Changing a nanobody's side chains against a DUF3006 protein

The target is a DUF3006 domain-containing protein from Alkalibacterium.

Target sequence: MYAVLEEIENNLATLVLDTKDTPIIVPVTELPQPYQKGDVFVVEKRDQQWVVVSIDRDEKQKRLNENKSKRERLLKRSRRNESDS

Starting nanobody: QVQLVESGGGLVQPGGSLRLSCAASGFTFSRSHMNWYRQVPGQGLEWVTSILSSGRTFYADSVKGRFTVSRDNPKSTVSLQMNSLKPEDTGVYYCMAILPGPTLEYHWGQGTQVTVSS

All structures and binding outcomes described here are computational predictions, and none has been measured.

Round 1 applies Phe58Val + Pro100Tyr + Leu104Ile to the starting nanobody, which is predicted to bind far worse as a result. In the template, meaning the best design so far, CDR2 residue Phe58 lies against target Thr14, Val16, Asp21 and Pro23. Valine probably covers less of that patch, but the variant has no reliable pose, and either CDR3 change could share the blame.

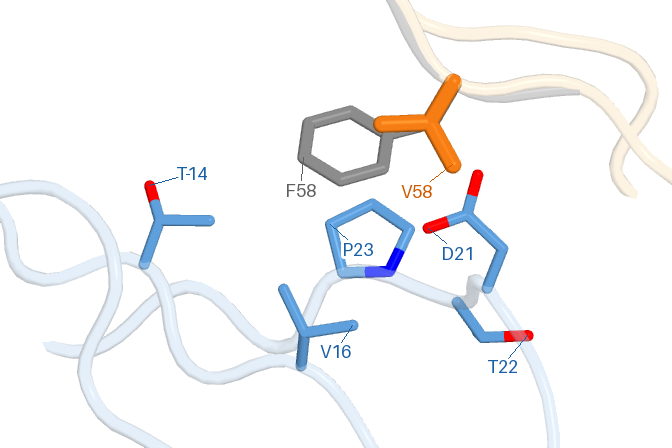
Phe58Val is overlaid on the earlier pose, with the old side chain gray, the new one orange, and target Thr14, Val16, Asp21, Thr22 and Pro23 blue. Here and below, any dashes link polar atoms that lie close in one sampled model; some don't hold up in repeat predictions, and the text doesn't count them.

Round 2 tries Arg31Asn + Phe58Leu, for a large predicted loss. In CDR1, Arg31 rests against and hydrogen-bonds to target Asn10. The shorter asparagine may not reach as well, while leucine removes the flat ring at 58. The variant cannot be placed with confidence, so both explanations are tentative.

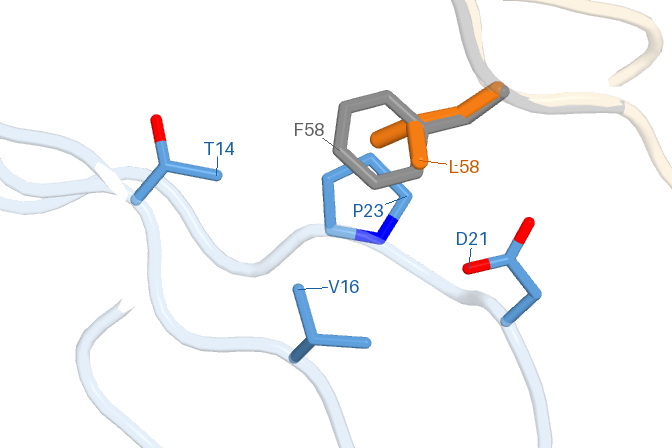
Phe58Leu is overlaid on the earlier pose beside target Thr14, Val16, Asp21 and Pro23.

In round 3, Arg31Tyr + Phe58Trp + Gly101Met is far inferior by the score. Binder Arg31, a partner of target Asn10, is again replaced. Tryptophan may crowd the patch that phenylalanine covers, and methionine adds bulk where CDR3's Gly101 only grazes target Pro27. No dependable pose separates these possibilities.

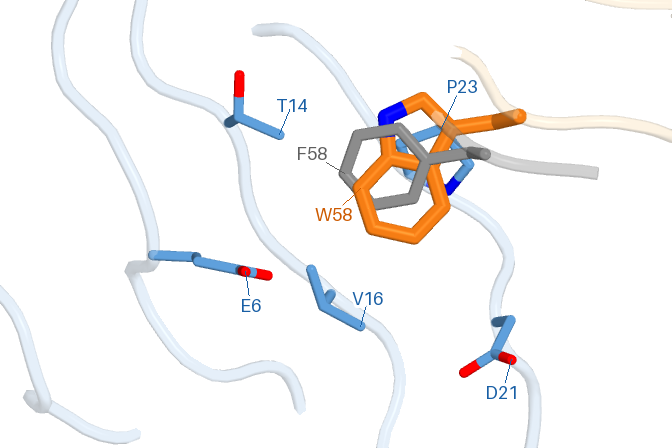
Phe58Trp is shown with target Glu6, Thr14, Val16, Asp21 and Pro23.

Round 4 makes Ser53Ala + Ser54Asp, and predicted binding is about the same. In the template, both CDR2 serines hydrogen-bond to target Glu9, and Ser53 also bonds to target Asn10. Neither replacement keeps a steady contact. The nanobody adopts a different pose, however, so the tie does not show that those bonds are dispensable in the original one. The template stays.

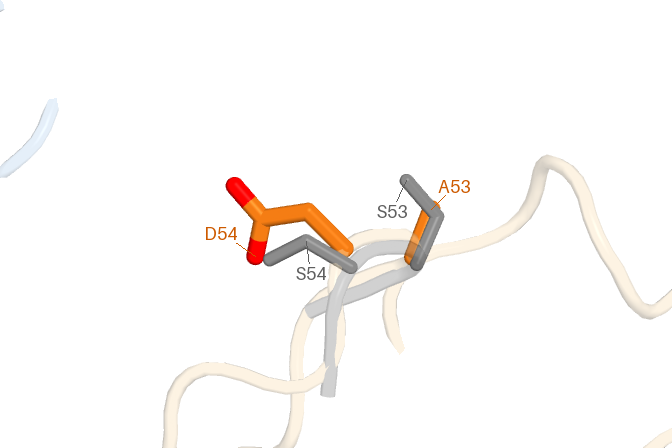
Ser53Ala + Ser54Asp is shown with the old binder overlaid on the new pose and no target residue near enough to draw.

With Ser54Tyr + Ile98Leu, round 5 is predicted to bind far worse. A large ring replaces the small serine beside target Glu9, and the CDR3 side chain touching target Ile25 branches at a different point. Either could spoil the fit, though the pose is too uncertain to tell.

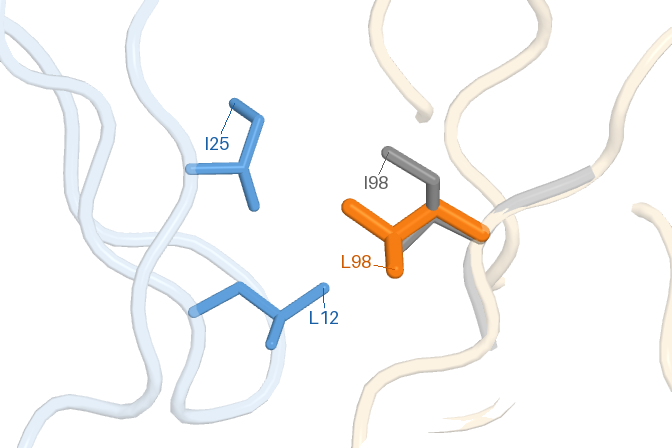
Ile98Leu is overlaid on the earlier pose near target Leu12 and Ile25.

Round 6 introduces Ser54Val + Leu104Ile, for a predicted gain. Val54 trades serine's hydrogen bonds to target Glu9 for packing against it. Ile104 touches target Leu12 and Pro27, where leucine touches Ile25, Val26 and Pro27. Elsewhere, binder Arg56 settles against target Glu6, while binder His33 leaves target Leu12. Better packing may outweigh the lost bonds, but neither change can be credited alone. Both enter the template.

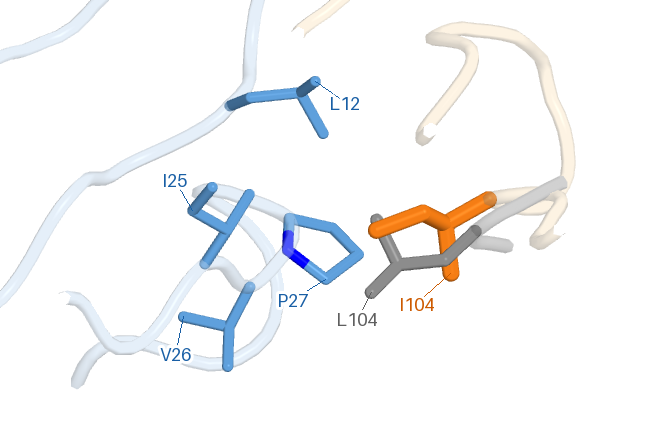
Leu104Ile is shown with target Leu12, Ile25, Val26 and Pro27.

In round 7, Ser50Met + Phe58Tyr is superior by the score. Ser50 in CDR2 hardly reaches target Pro23, whereas the longer methionine lies against both Pro23 and Ile25, apparently filling a nonpolar gap. Tyr58 keeps its ring on target Thr14, Val16 and Pro23 and adds a hydrogen bond to Glu6. Binder Ser53 and Val54 gain hydrogen bonds to target Asn10 and Glu9, respectively. Target Asp21 loses its contact with position 58 and its salt bridge to binder Lys64, seemingly an affordable cost. Both changes carry forward.

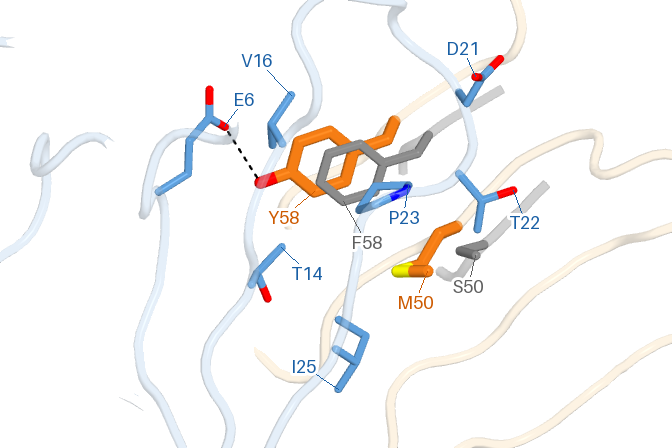
Ser50Met + Phe58Tyr is shown with target Glu6, Thr14, Val16, Pro23 and Ile25.

Round 8 tests Leu52Ile + Arg56Gln, and the predicted loss is large. In the template's CDR2, Leu52 touches target Glu7 and Thr14, and Arg56 forms salt bridges with target Glu6 and Glu7. Neutral glutamine cannot supply that charge pairing, which may help explain why no convincing pose emerges.

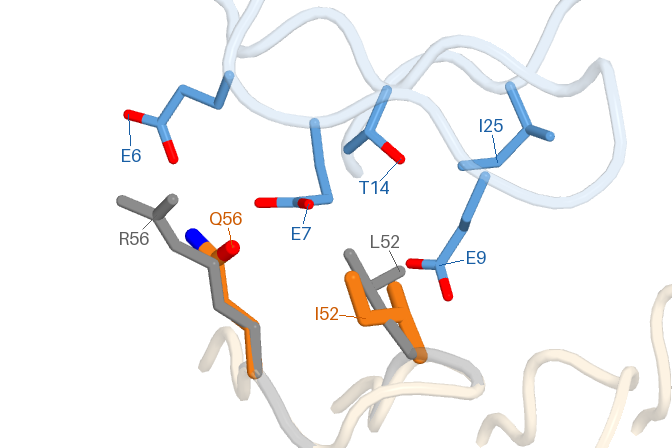
Leu52Ile + Arg56Gln is overlaid on the earlier pose near target Glu6, Glu7, Glu9 and Thr14.

Round 9, His33Lys + Leu52Asp, is predicted to bind far worse. Lysine replaces a CDR1 ring lying against target Glu9 and Ile25 with a flexible, charged chain. Aspartate would put a negative charge beside target Glu7. Repulsion is plausible, but there is no trustworthy pose to confirm it.

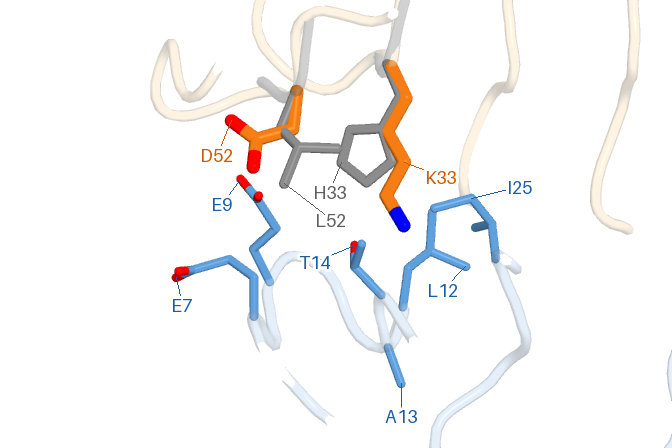
His33Lys + Leu52Asp is overlaid on the earlier pose near target Glu7, Glu9, Leu12, Thr14 and Ile25.

Round 10 brings Tyr58Phe + Ile104Pro and a predicted loss. Phe58 retains the ring's packing but lacks the hydroxyl to bond with target Glu6. Ile104 spans target Leu12, Ile25, Val26 and Pro27 in the current template, whereas proline reaches only Leu12 and Pro27. Both losses probably matter, and the template stands.

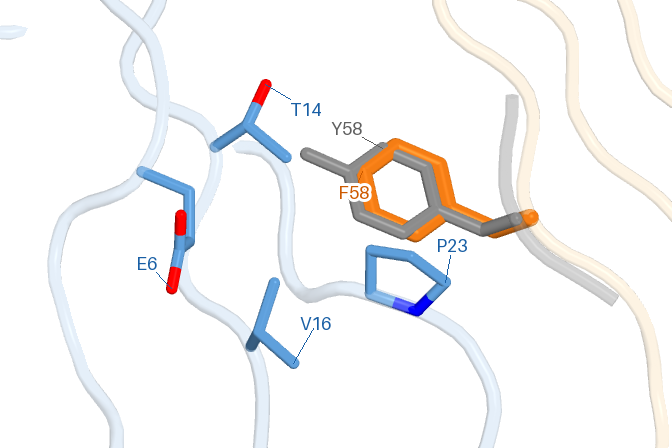
Tyr58Phe is shown with target Glu6, Thr14, Val16 and Pro23.

In round 11, Val54Ile + Tyr106Pro is inferior by the score. Ile54 makes the same contacts as valine with target Glu7 and Glu9. Tyr106 only brushes target Ile25, and proline has no steady contact, yet binder Pro100 and Ile104 both lose target Leu12. Proline may therefore act indirectly, by reshaping CDR3.

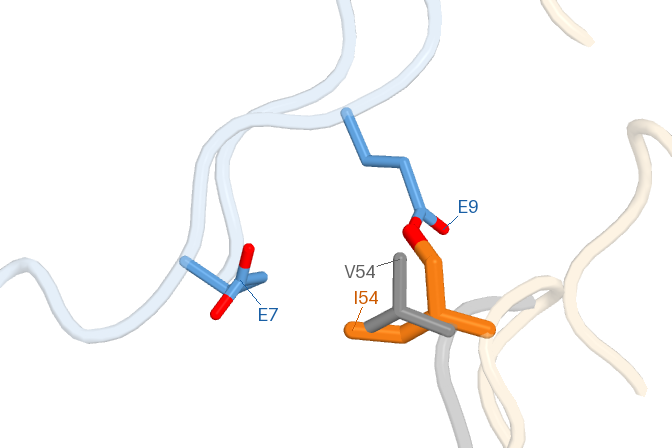
Val54Ile is shown with target Glu7 and Glu9.

Round 12 makes Leu52Ile + Tyr106Phe, which is predicted to bind worse. Ile52 keeps target Glu7 but loses Thr14, and Phe106 makes no lasting contact. Binder Val54 slips off target Glu7, and binder Arg56 loses its bond to the backbone of target Glu6, although framework Trp47 gains one to target Thr22. Branching closer to the backbone at 52 may disturb its CDR2 neighbours.

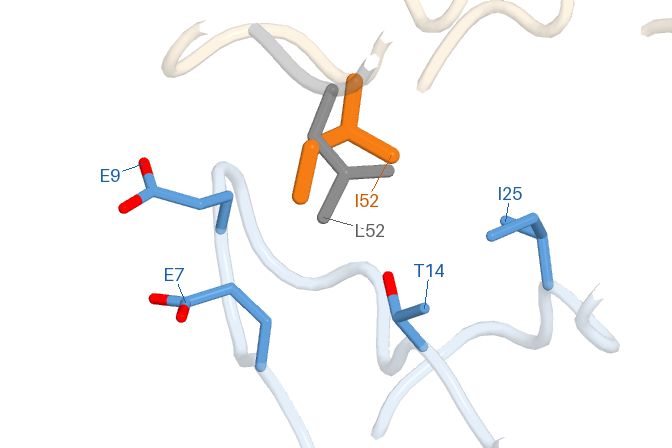
Leu52Ile is shown with target Glu7, Glu9, Thr14 and Ile25.

Round 13 combines Leu52Thr + Pro100Leu + Ile104Arg, giving a large predicted loss. Threonine shortens the side chain facing target Glu7 and Thr14, and leucine replaces a rigid proline beside target Asn10 and Leu12. Arginine would bring charge to the nonpolar patch around target Leu12 and Pro27, a likely mismatch, though the pose remains unresolved.

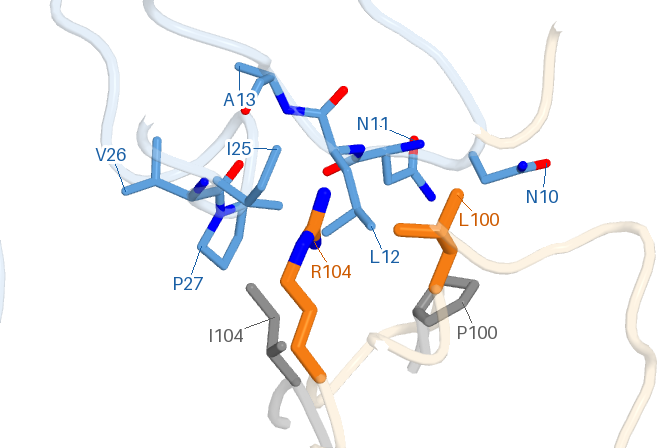
Pro100Leu + Ile104Arg is overlaid on the earlier pose near target Asn10, Asn11, Leu12, Ile25 and Pro27.

In round 14, Met50Gln + Val54His + Ile98Phe is far inferior by the score. Glutamine offers a polar amide where methionine meets target Pro23 and Ile25. The rings at 54 and 98 may fit poorly against target Glu9 and Ile25, respectively. Without a credible pose, the cause stays open.

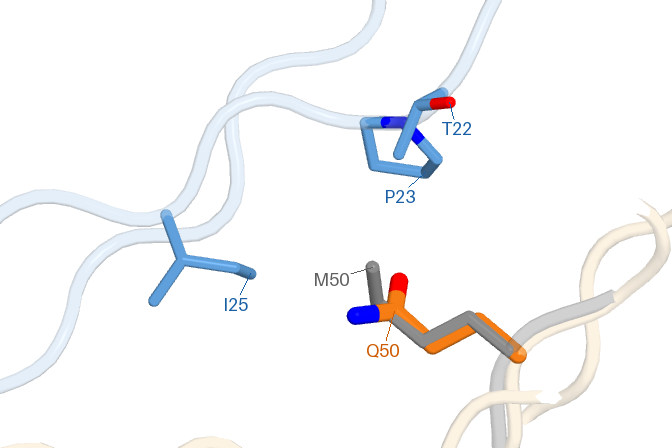
Met50Gln is overlaid on the earlier pose beside target Thr22, Pro23 and Ile25.

Round 15 tries Ser53Leu + Tyr58Phe + Pro100Ile and is predicted to bind far worse. It removes the Ser53 hydroxyl that bonds to target Glu9 and Asn10 and the Tyr58 hydroxyl that bonds to target Glu6, while altering CDR3 beside target Leu12. The missing bonds may be why the variant finds no clear placement.

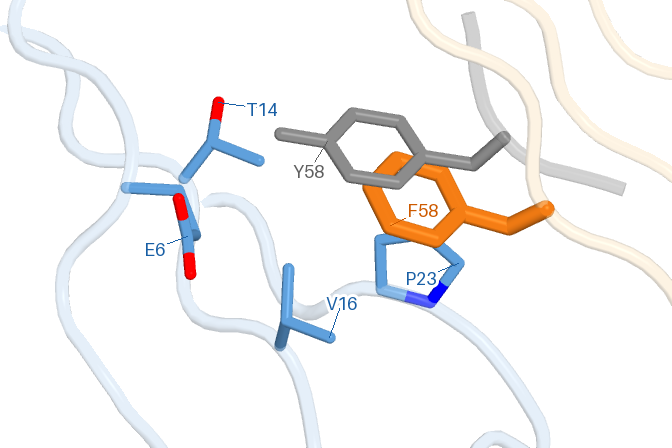
Tyr58Phe is shown beside target Glu6, Thr14, Val16 and Pro23.

Round 16 tries His33Phe + Val54Arg + Pro100Leu and is predicted to bind better. Phe33 keeps target Glu9 and Ile25 and adds Leu12. Leu100 exchanges target Asn10 for Asn11 and Pro27 while holding Leu12. Arg54 retains the packing and backbone hydrogen bond with target Glu9 but loses Glu7, and it shows no salt bridge despite its charge. Binder Leu52 shifts from target Thr14 to Glu9.

Fuller nonpolar coverage around target Leu12 may explain the gain, though no change is isolated. Pro100Leu also appears in round 13, so a losing combination need not condemn each member. All three changes join the template.

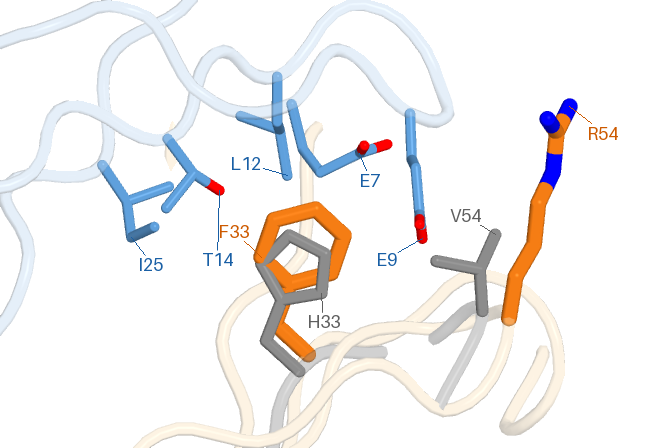
His33Phe + Val54Arg is shown with target Glu7, Glu9, Leu12, Thr14 and Ile25.

Round 17 applies Arg31Thr + Phe33Leu + Tyr58Glu, with a large predicted loss. It shortens the side chain that meets target Asn10 and removes both the ring on target Leu12 and the ring on target Val16. Glu58 might also repel target Glu6, although no firm pose is available to check.

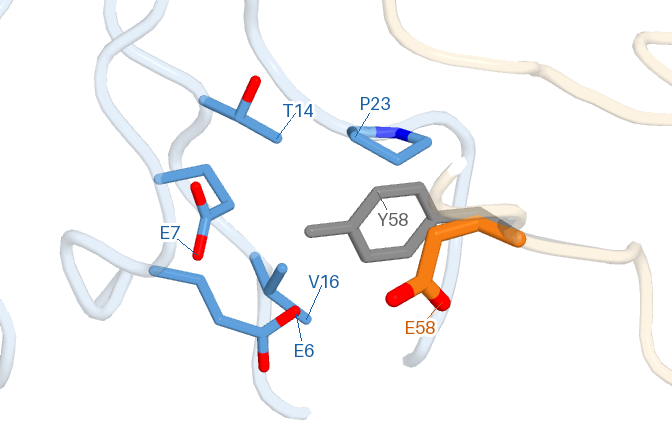
Tyr58Glu is overlaid on the earlier pose near target Glu6, Glu7, Thr14, Val16 and Pro23.

In round 18, Ser53His + Tyr58Leu is far inferior by the score. Histidine may be too large for serine's hydrogen-bonding position at target Glu9 and Asn10. Leucine offers neither tyrosine's flat ring nor its hydroxyl for target Glu6. The pose is uncertain, and the template is kept.

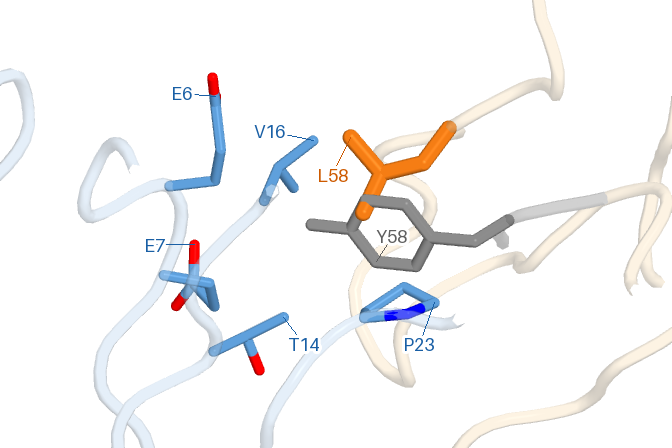
Tyr58Leu is shown with target Glu6, Glu7, Thr14, Val16 and Pro23.

The best design is the template from round 16, carrying His33Phe + Ser50Met + Ser54Arg + Phe58Tyr + Pro100Leu + Leu104Ile. It has a confidently modelled interface and is predicted to bind far better than the starting nanobody.

Final sequence: QVQLVESGGGLVQPGGSLRLSCAASGFTFSRSFMNWYRQVPGQGLEWVTMILSRGRTYYADSVKGRFTVSRDNPKSTVSLQMNSLKPEDTGVYYCMAILLGPTIEYHWGQGTQVTVSS

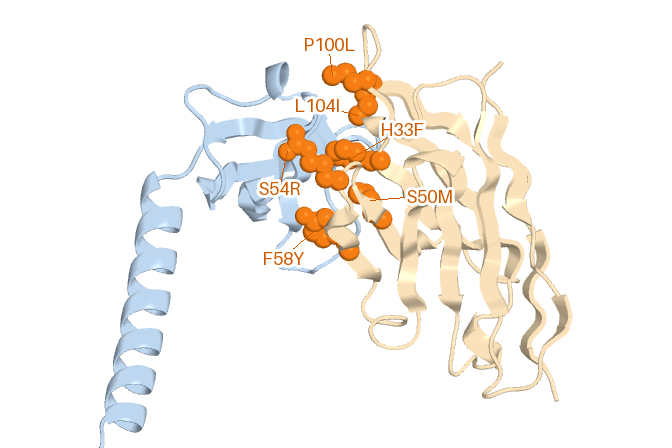
The whole final complex is shown with the target pale blue, the binder pale orange, and side chains that differ from the start as orange spheres.

The predictions favor a binder that serves two kinds of target surface. Along the polar stretch of target Glu6, Glu7, Glu9 and Asn10, they favor positive charge at binder position 56 and hydrogen bonds from Arg31, a small Ser53 and Tyr58, with Leu52 packed alongside. Position 54 appears more permissive, since valine and arginine each occur in a predicted gain and its bond to target Glu9 can come from the backbone.

Over target Leu12, Val16, Pro23, Ile25 and Pro27, the predictions favor nonpolar cover from the binder: rings at Phe33, Trp47 and Tyr58, a long Met50, and aliphatic Ile98, Leu100 and Ile104. They disfavor designs with nonaromatic residues or tryptophan at 58, bulk at 53, replacements for Arg31, Leu52, Arg56 or Ile98, charge at 104, or proline at 104 or 106. Because every change is tested alongside others, each of these preferences is an inference from combinations.